# Nanobody substitutions against ribosomal protein uL24

The surface that this nanobody covers on bacterial uL24, a protein of the large ribosomal subunit, is built mostly from β-strands and their neighbouring loops. It mixes aliphatic side chains with polar and charged ones, more often basic than acidic.

Target sequence: MTATVKTRIRKDDEVIIIAGRDKGARGKVIRVLPQDSSVLVAKVNMIKRHTRQTENSAGGIIDKEAPLAISNVQYFCAKCKAGVRLAVKTLEDGRKVRTCCKCGEVLDR

Starting nanobody (VHH) sequence: QLQLVESGGGLVQAGGSMRLSCAASRNIRDYKMGWHRQAPGKQRELVAKILDHYTDYADSVKGRFTISRDNTKNTVYLQMNSLKVEDTAVYYCAADDMRIMKDYWGQGTQVTVSS

All structures and outcomes here are computed rather than measured, each effect on binding being judged from how a structure prediction model rates the interface. The variants form a ranked series in which each round makes one substitution in the best design so far, and only an improvement is carried forward. Numbering runs sequentially along each chain and follows no antibody scheme. Residues of uL24 are marked as the target's, and all others belong to the binder.

## Round 1: D96→L

Leucine replaces an aspartate in CDR3, whose partners are unknown because the starting design cannot be placed reliably on the target. The variant is a poorer predicted binder. Its placement is also uncertain, so a need for the negative charge is only a possibility.

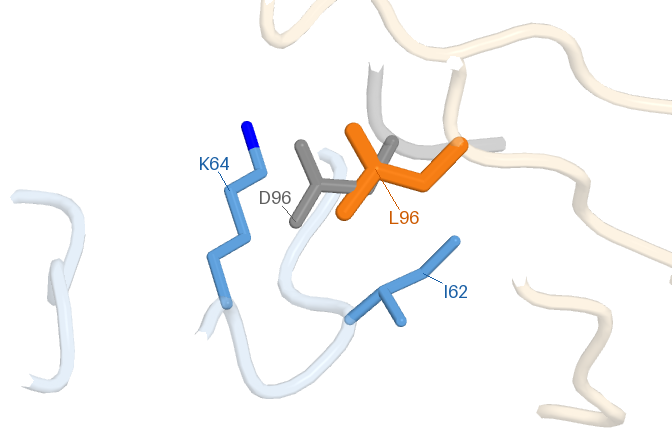
D96→L beside target I62 and K64, with the old side chain in gray, the new one in orange and target residues in blue. Here and below, any dashes link polar atoms that lie close in one sampled model; only those that persist from model to model count as bonds in the text.

## Round 2: K102→Q

A CDR3 lysine with no assignable contacts becomes neutral glutamine. Predicted binding is about the same. The pose remains unsettled, with no sign that this charge matters.

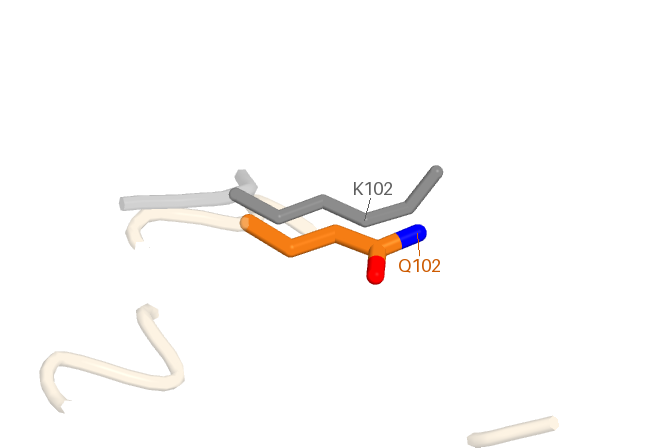
K102→Q, with no target residue near enough to be drawn.

## Round 3: L51→F

In CDR2, a leucine of uncertain surroundings gives way to phenylalanine. This makes a poorer predicted binder. Both side chains are hydrophobic, so size or shape may be responsible, though no dependable structure supports that reading.

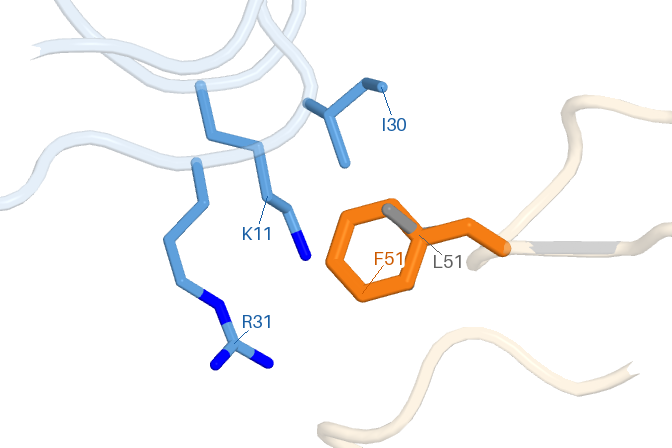
L51→F near target K11, I30 and R31, with the old binder superimposed on the new pose.

## Round 4: K49→F

Phenylalanine takes the place of a CDR2 lysine, whose partners are likewise undefined. The result is a poorer predicted binder. It too lacks a settled position, and the loss of a useful positive charge is a tentative explanation.

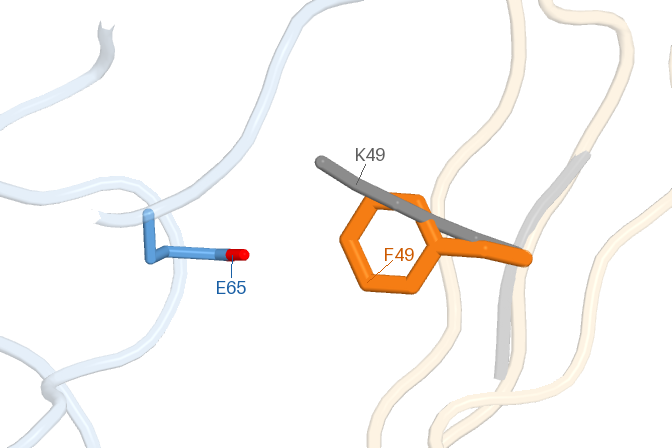
K49→F near target E65, with the old binder superimposed on the new pose.

## Round 5: D30→K

This substitution reverses the charge of a CDR1 aspartate with no established contacts. A poorer predicted binder results. Target R31 lies nearby and could repel a lysine, but the model is too uncertain to confirm this.

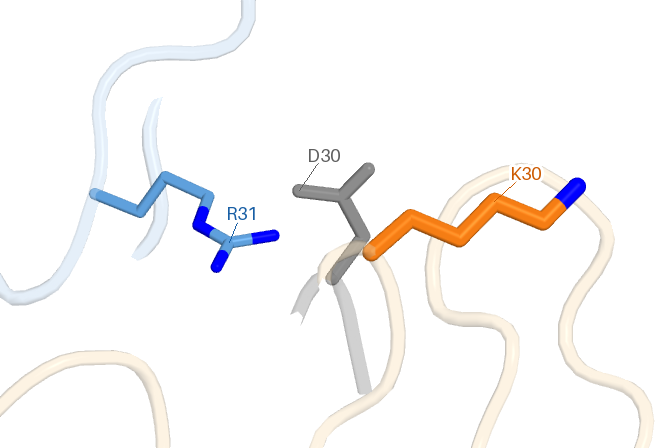
D30→K beside target R31.

## Round 6: D56→Q

A CDR2 aspartate, again without known partners, becomes a longer, uncharged glutamine. Compared with the starting design, still the best so far, this is a poorer predicted binder. The carboxylate may be useful, although no trustworthy contacts show how.

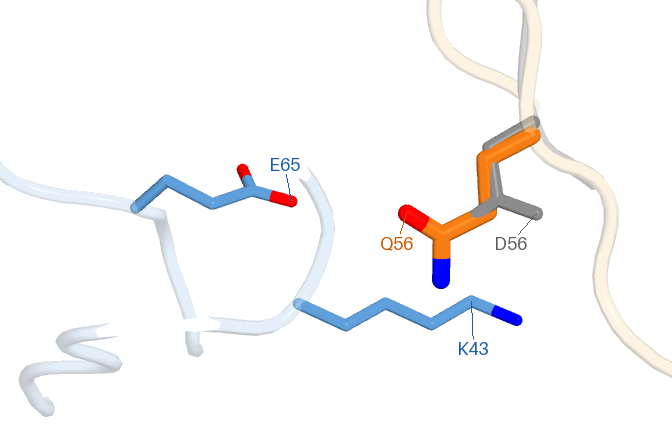
D56→Q with target K43 and E65.

## Round 7: K32→F

Phenylalanine replaces a CDR1 lysine whose contacts are unresolved. The variant is a far better predicted binder and becomes the best design so far. The nanobody now takes a defined position, with F32 against target I30. A ring probably suits this hydrophobic spot better than a lysine, whose charge is costly to bury.

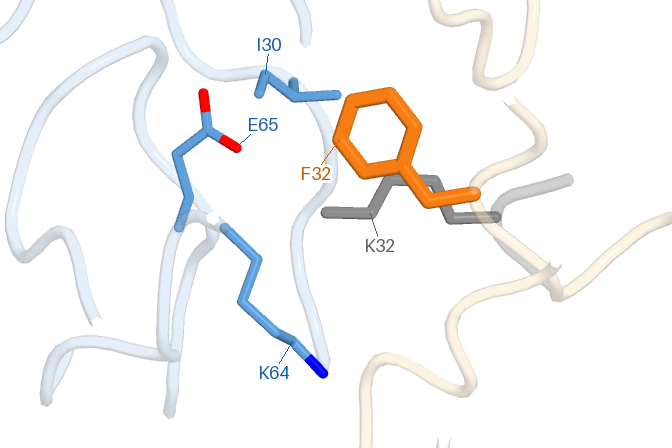
K32→F among target I30, K64 and E65.

## Round 8: M98→D

M98 in CDR3, which rests on target L40, becomes aspartate. This is a poorer predicted binder. D98 forms a salt bridge with target K64, D96 gains one with target R49, and D103 hydrogen-bonds to target T51, but M101 and D103 lose their contacts with target K64. The new polar pairings apparently fail to repay the lost hydrophobic packing.

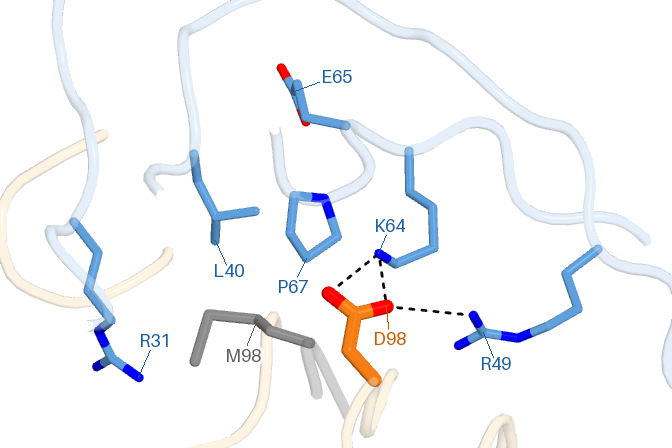
M98→D with target residues including R31, L40, R49 and K64.

## Round 9: D103→E

D103 in CDR3 forms salt bridges with target R49 and K64 and lies against target I62. Lengthening it to glutamate gives a comparable predicted binder, so aspartate stays. E103 keeps those contacts and adds packing on target R49, while M101 parts from target K64. Charge seems to matter more here than reach.

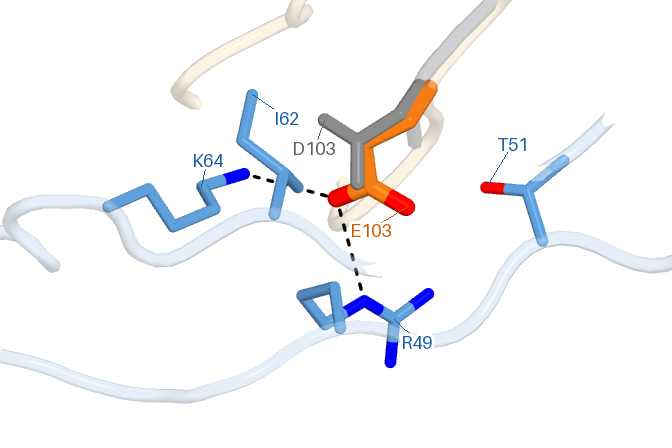
D103→E with target R49, T51, I62 and K64.

## Round 10: M101→E

Glutamate replaces M101 in CDR3, which touches target I47, R49 and K64 and makes a backbone hydrogen bond with that arginine. The result is a better predicted binder, and E101 is carried forward with F32.

E101 touches only target R49, without a salt bridge. Elsewhere, F32 settles against target L40 and K64, and Y54 gains a hydrogen bond to target E65. L51 and W105 lose packing on target R31 and T51 respectively, and D103 loses its bridge to target K64. The gain may come from this rearrangement or from adding an acid beside a basic patch.

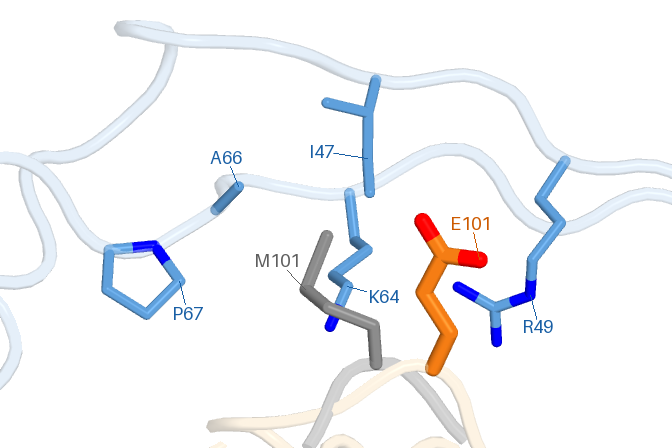
M101→E with target residues including I47, R49 and K64.

## Round 11: Y54→R

Y54 in CDR2 lies across target I30, A42 and E65 and hydrogen-bonds to the last. With arginine there, the nanobody is a far poorer predicted binder. R54 retains only target I30, although I100 gains a backbone hydrogen bond to target K64. A flexible, charged chain probably cannot reproduce the ring's broad contact.

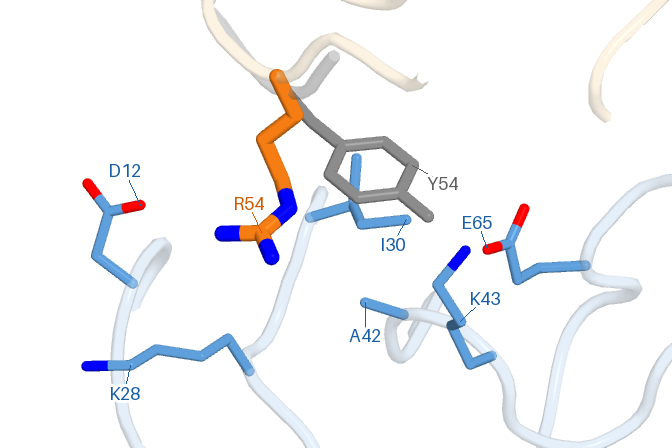
Y54→R with target residues including I30, A42, K43 and E65.

## Round 12: M98→F

M98, now resting against target R31, L33 and L40, becomes phenylalanine. The variant is neither a better nor a poorer predicted binder, and methionine remains. F98 covers the same residues, while small gains at L51, E101 and D103 accompany losses at F32 and Y54. Taken with round 8, this suggests a need for hydrophobic bulk, with some freedom of shape.

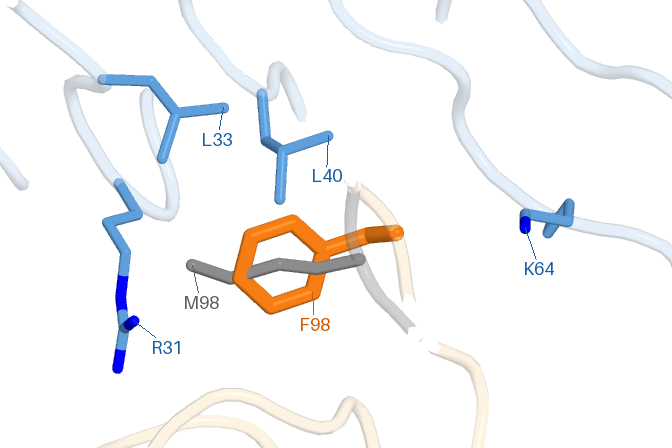
M98→F among target R31, L33, L40 and K64.

## Round 13: H53→D

Aspartate replaces H53 in CDR2, which only grazes target K11. Predicted binding is essentially unchanged. D53 forms a salt bridge with that lysine but also approaches target D12, so attraction and repulsion may cancel.

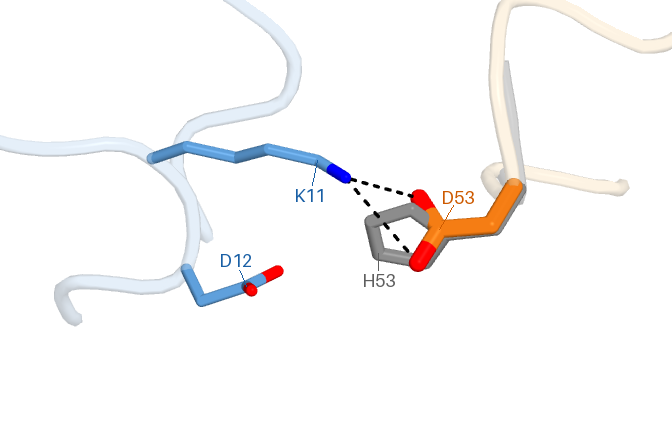
H53→D beside target K11 and D12.

## Round 14: D52→H

D52 in CDR2, a salt-bridge partner of target R31, becomes histidine. This yields a far poorer predicted binder. H52 merely brushes target K11 and R31, R29 loses its backbone hydrogen bond to target R31, and F32 and M98 both lose some packing. The original bridge seems to hold neighbouring contacts in place.

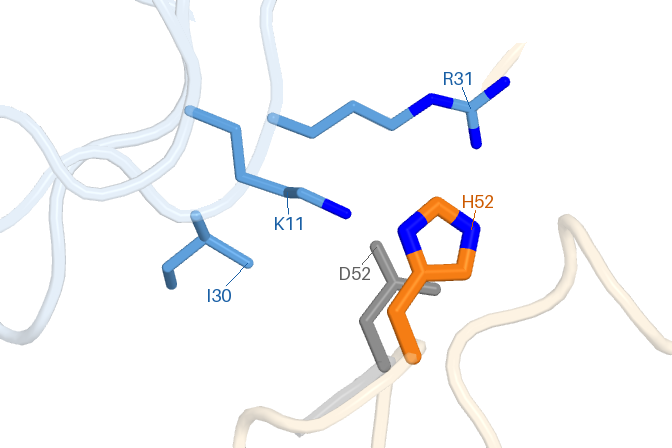
D52→H near target K11, I30 and R31.

## Round 15: Y54→L

Leucine takes the place of Y54, which spans target I30, A42 and E65. The variant is a far poorer predicted binder. L54 reaches only target I30, and R29 comes close to the like charge of target R31. Hydrophobicity alone appears insufficient, though neither substitution here separates the role of tyrosine's ring from that of its hydroxyl.

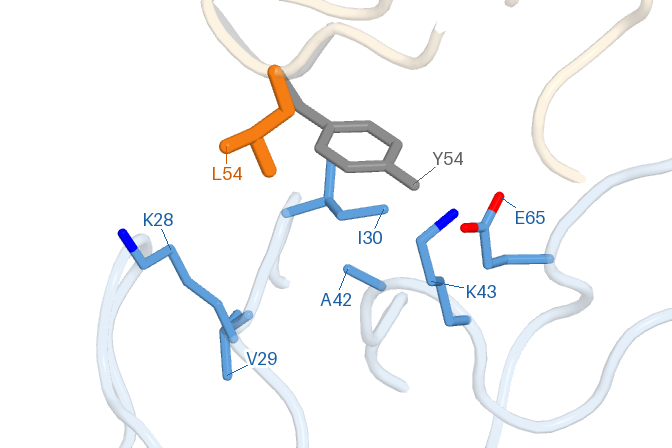
Y54→L with target residues including I30, A42 and E65.

## Round 16: E101→D

E101, which leans on target R49, is shortened to aspartate. The two designs are similar predicted binders, and glutamate is retained. D101 adds a salt bridge to target R49, and I100 and W105 gain contacts, while F32 parts from target K64. Either acid seems to serve, with or without a direct bridge.

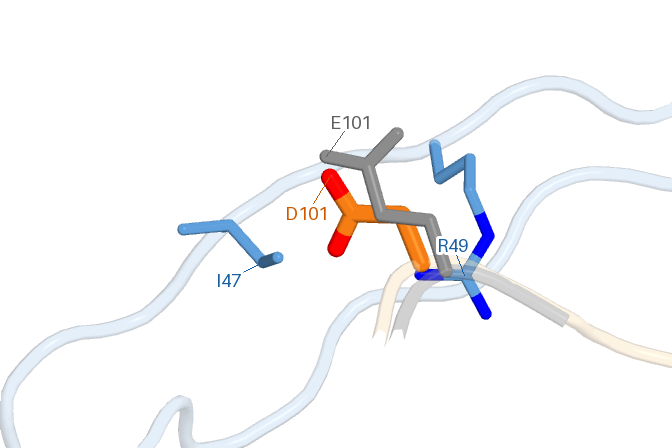
E101→D beside target I47 and R49.

## Round 17: D30→Y

Tyrosine replaces D30 in CDR1, which now forms a salt bridge with target R31. A far poorer predicted binder results. Y30 scarcely reaches the arginine, F32 leaves target L40 and K64, and Y54 loses its hydrogen bond, although L51, D103 and W105 gain packing. Together with round 5, this points to a need for negative charge.

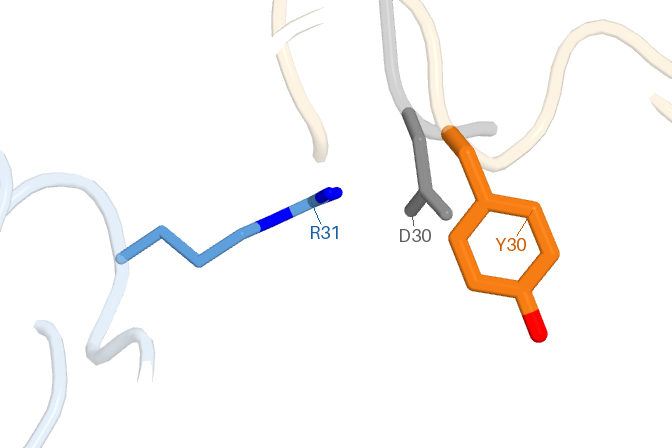
D30→Y beside target R31.

## Round 18: F32→N

F32, seated against target L40 and K64, becomes asparagine. The nanobody is now a far poorer predicted binder. N32 makes only glancing contact with target E65, Y54 loses its hold on that residue, and D96 loses its bridge to target R49, while D103 and W105 gain contacts. Like lysine, asparagine probably lacks the broad nonpolar surface this site favors.

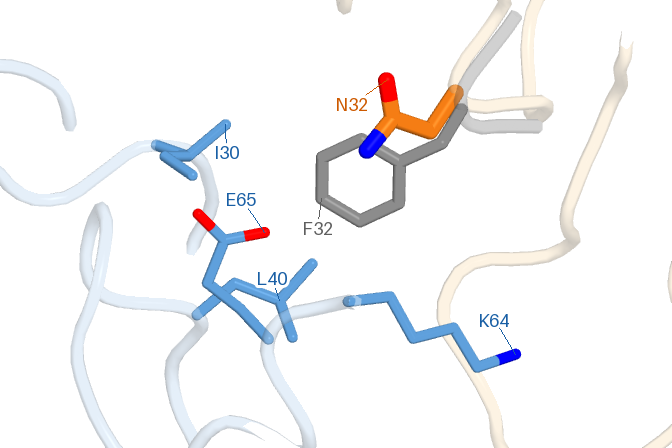
F32→N among target I30, L40, K64 and E65.

## What uL24 wants from a binder

The best design overall carries K32→F and M101→E. It is a far better predicted binder than the start, and its interface is modelled with moderate confidence.

Final sequence: QLQLVESGGGLVQAGGSMRLSCAASRNIRDYFMGWHRQAPGKQRELVAKILDHYTDYADSVKGRFTISRDNTKNTVYLQMNSLKVEDTAVYYCAADDMRIEKDYWGQGTQVTVSS

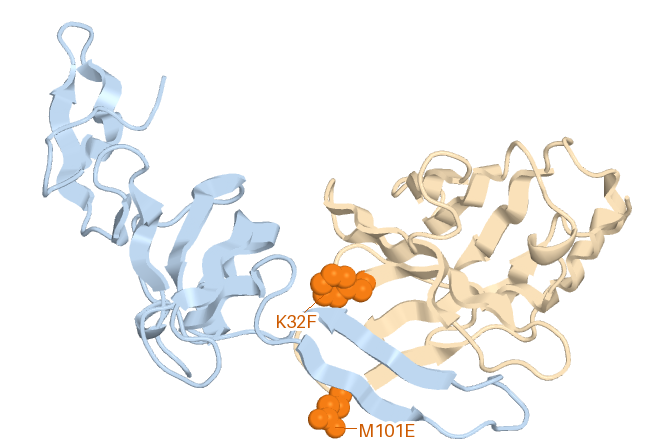
The whole final complex, with the target in pale blue, the binder in pale orange and the side chains changed by K32→F and M101→E as orange spheres.

The predictions favor hydrophobic cover over target I30, L33 and L40. This comes from phenylalanine at binder position 32, methionine or phenylalanine at 98, and tyrosine at 54, which also hydrogen-bonds to target E65. Leucine at 51 lies against target I30 as well.

Around this patch they favor acids facing the target's basic residues. D30 and D52 pair with target R31, and either acid serves at 101 or 103, beside target R49. In the final model D96 bridges to target R49 and K64, D56 to target K43, and K49 to target E65. These pairings may explain the early losses at those positions, although they were tested only without a reliable pose. Framework W105 lies along target S57 to G60, but its importance is untested.

The predictions argue against putting charged or small polar residues at 32, an acid at 98, or arginine or leucine at 54, and against removing either acid beside target R31. They give no reason to pursue a new salt bridge for its own sake, especially one that costs packing or brings like charges together.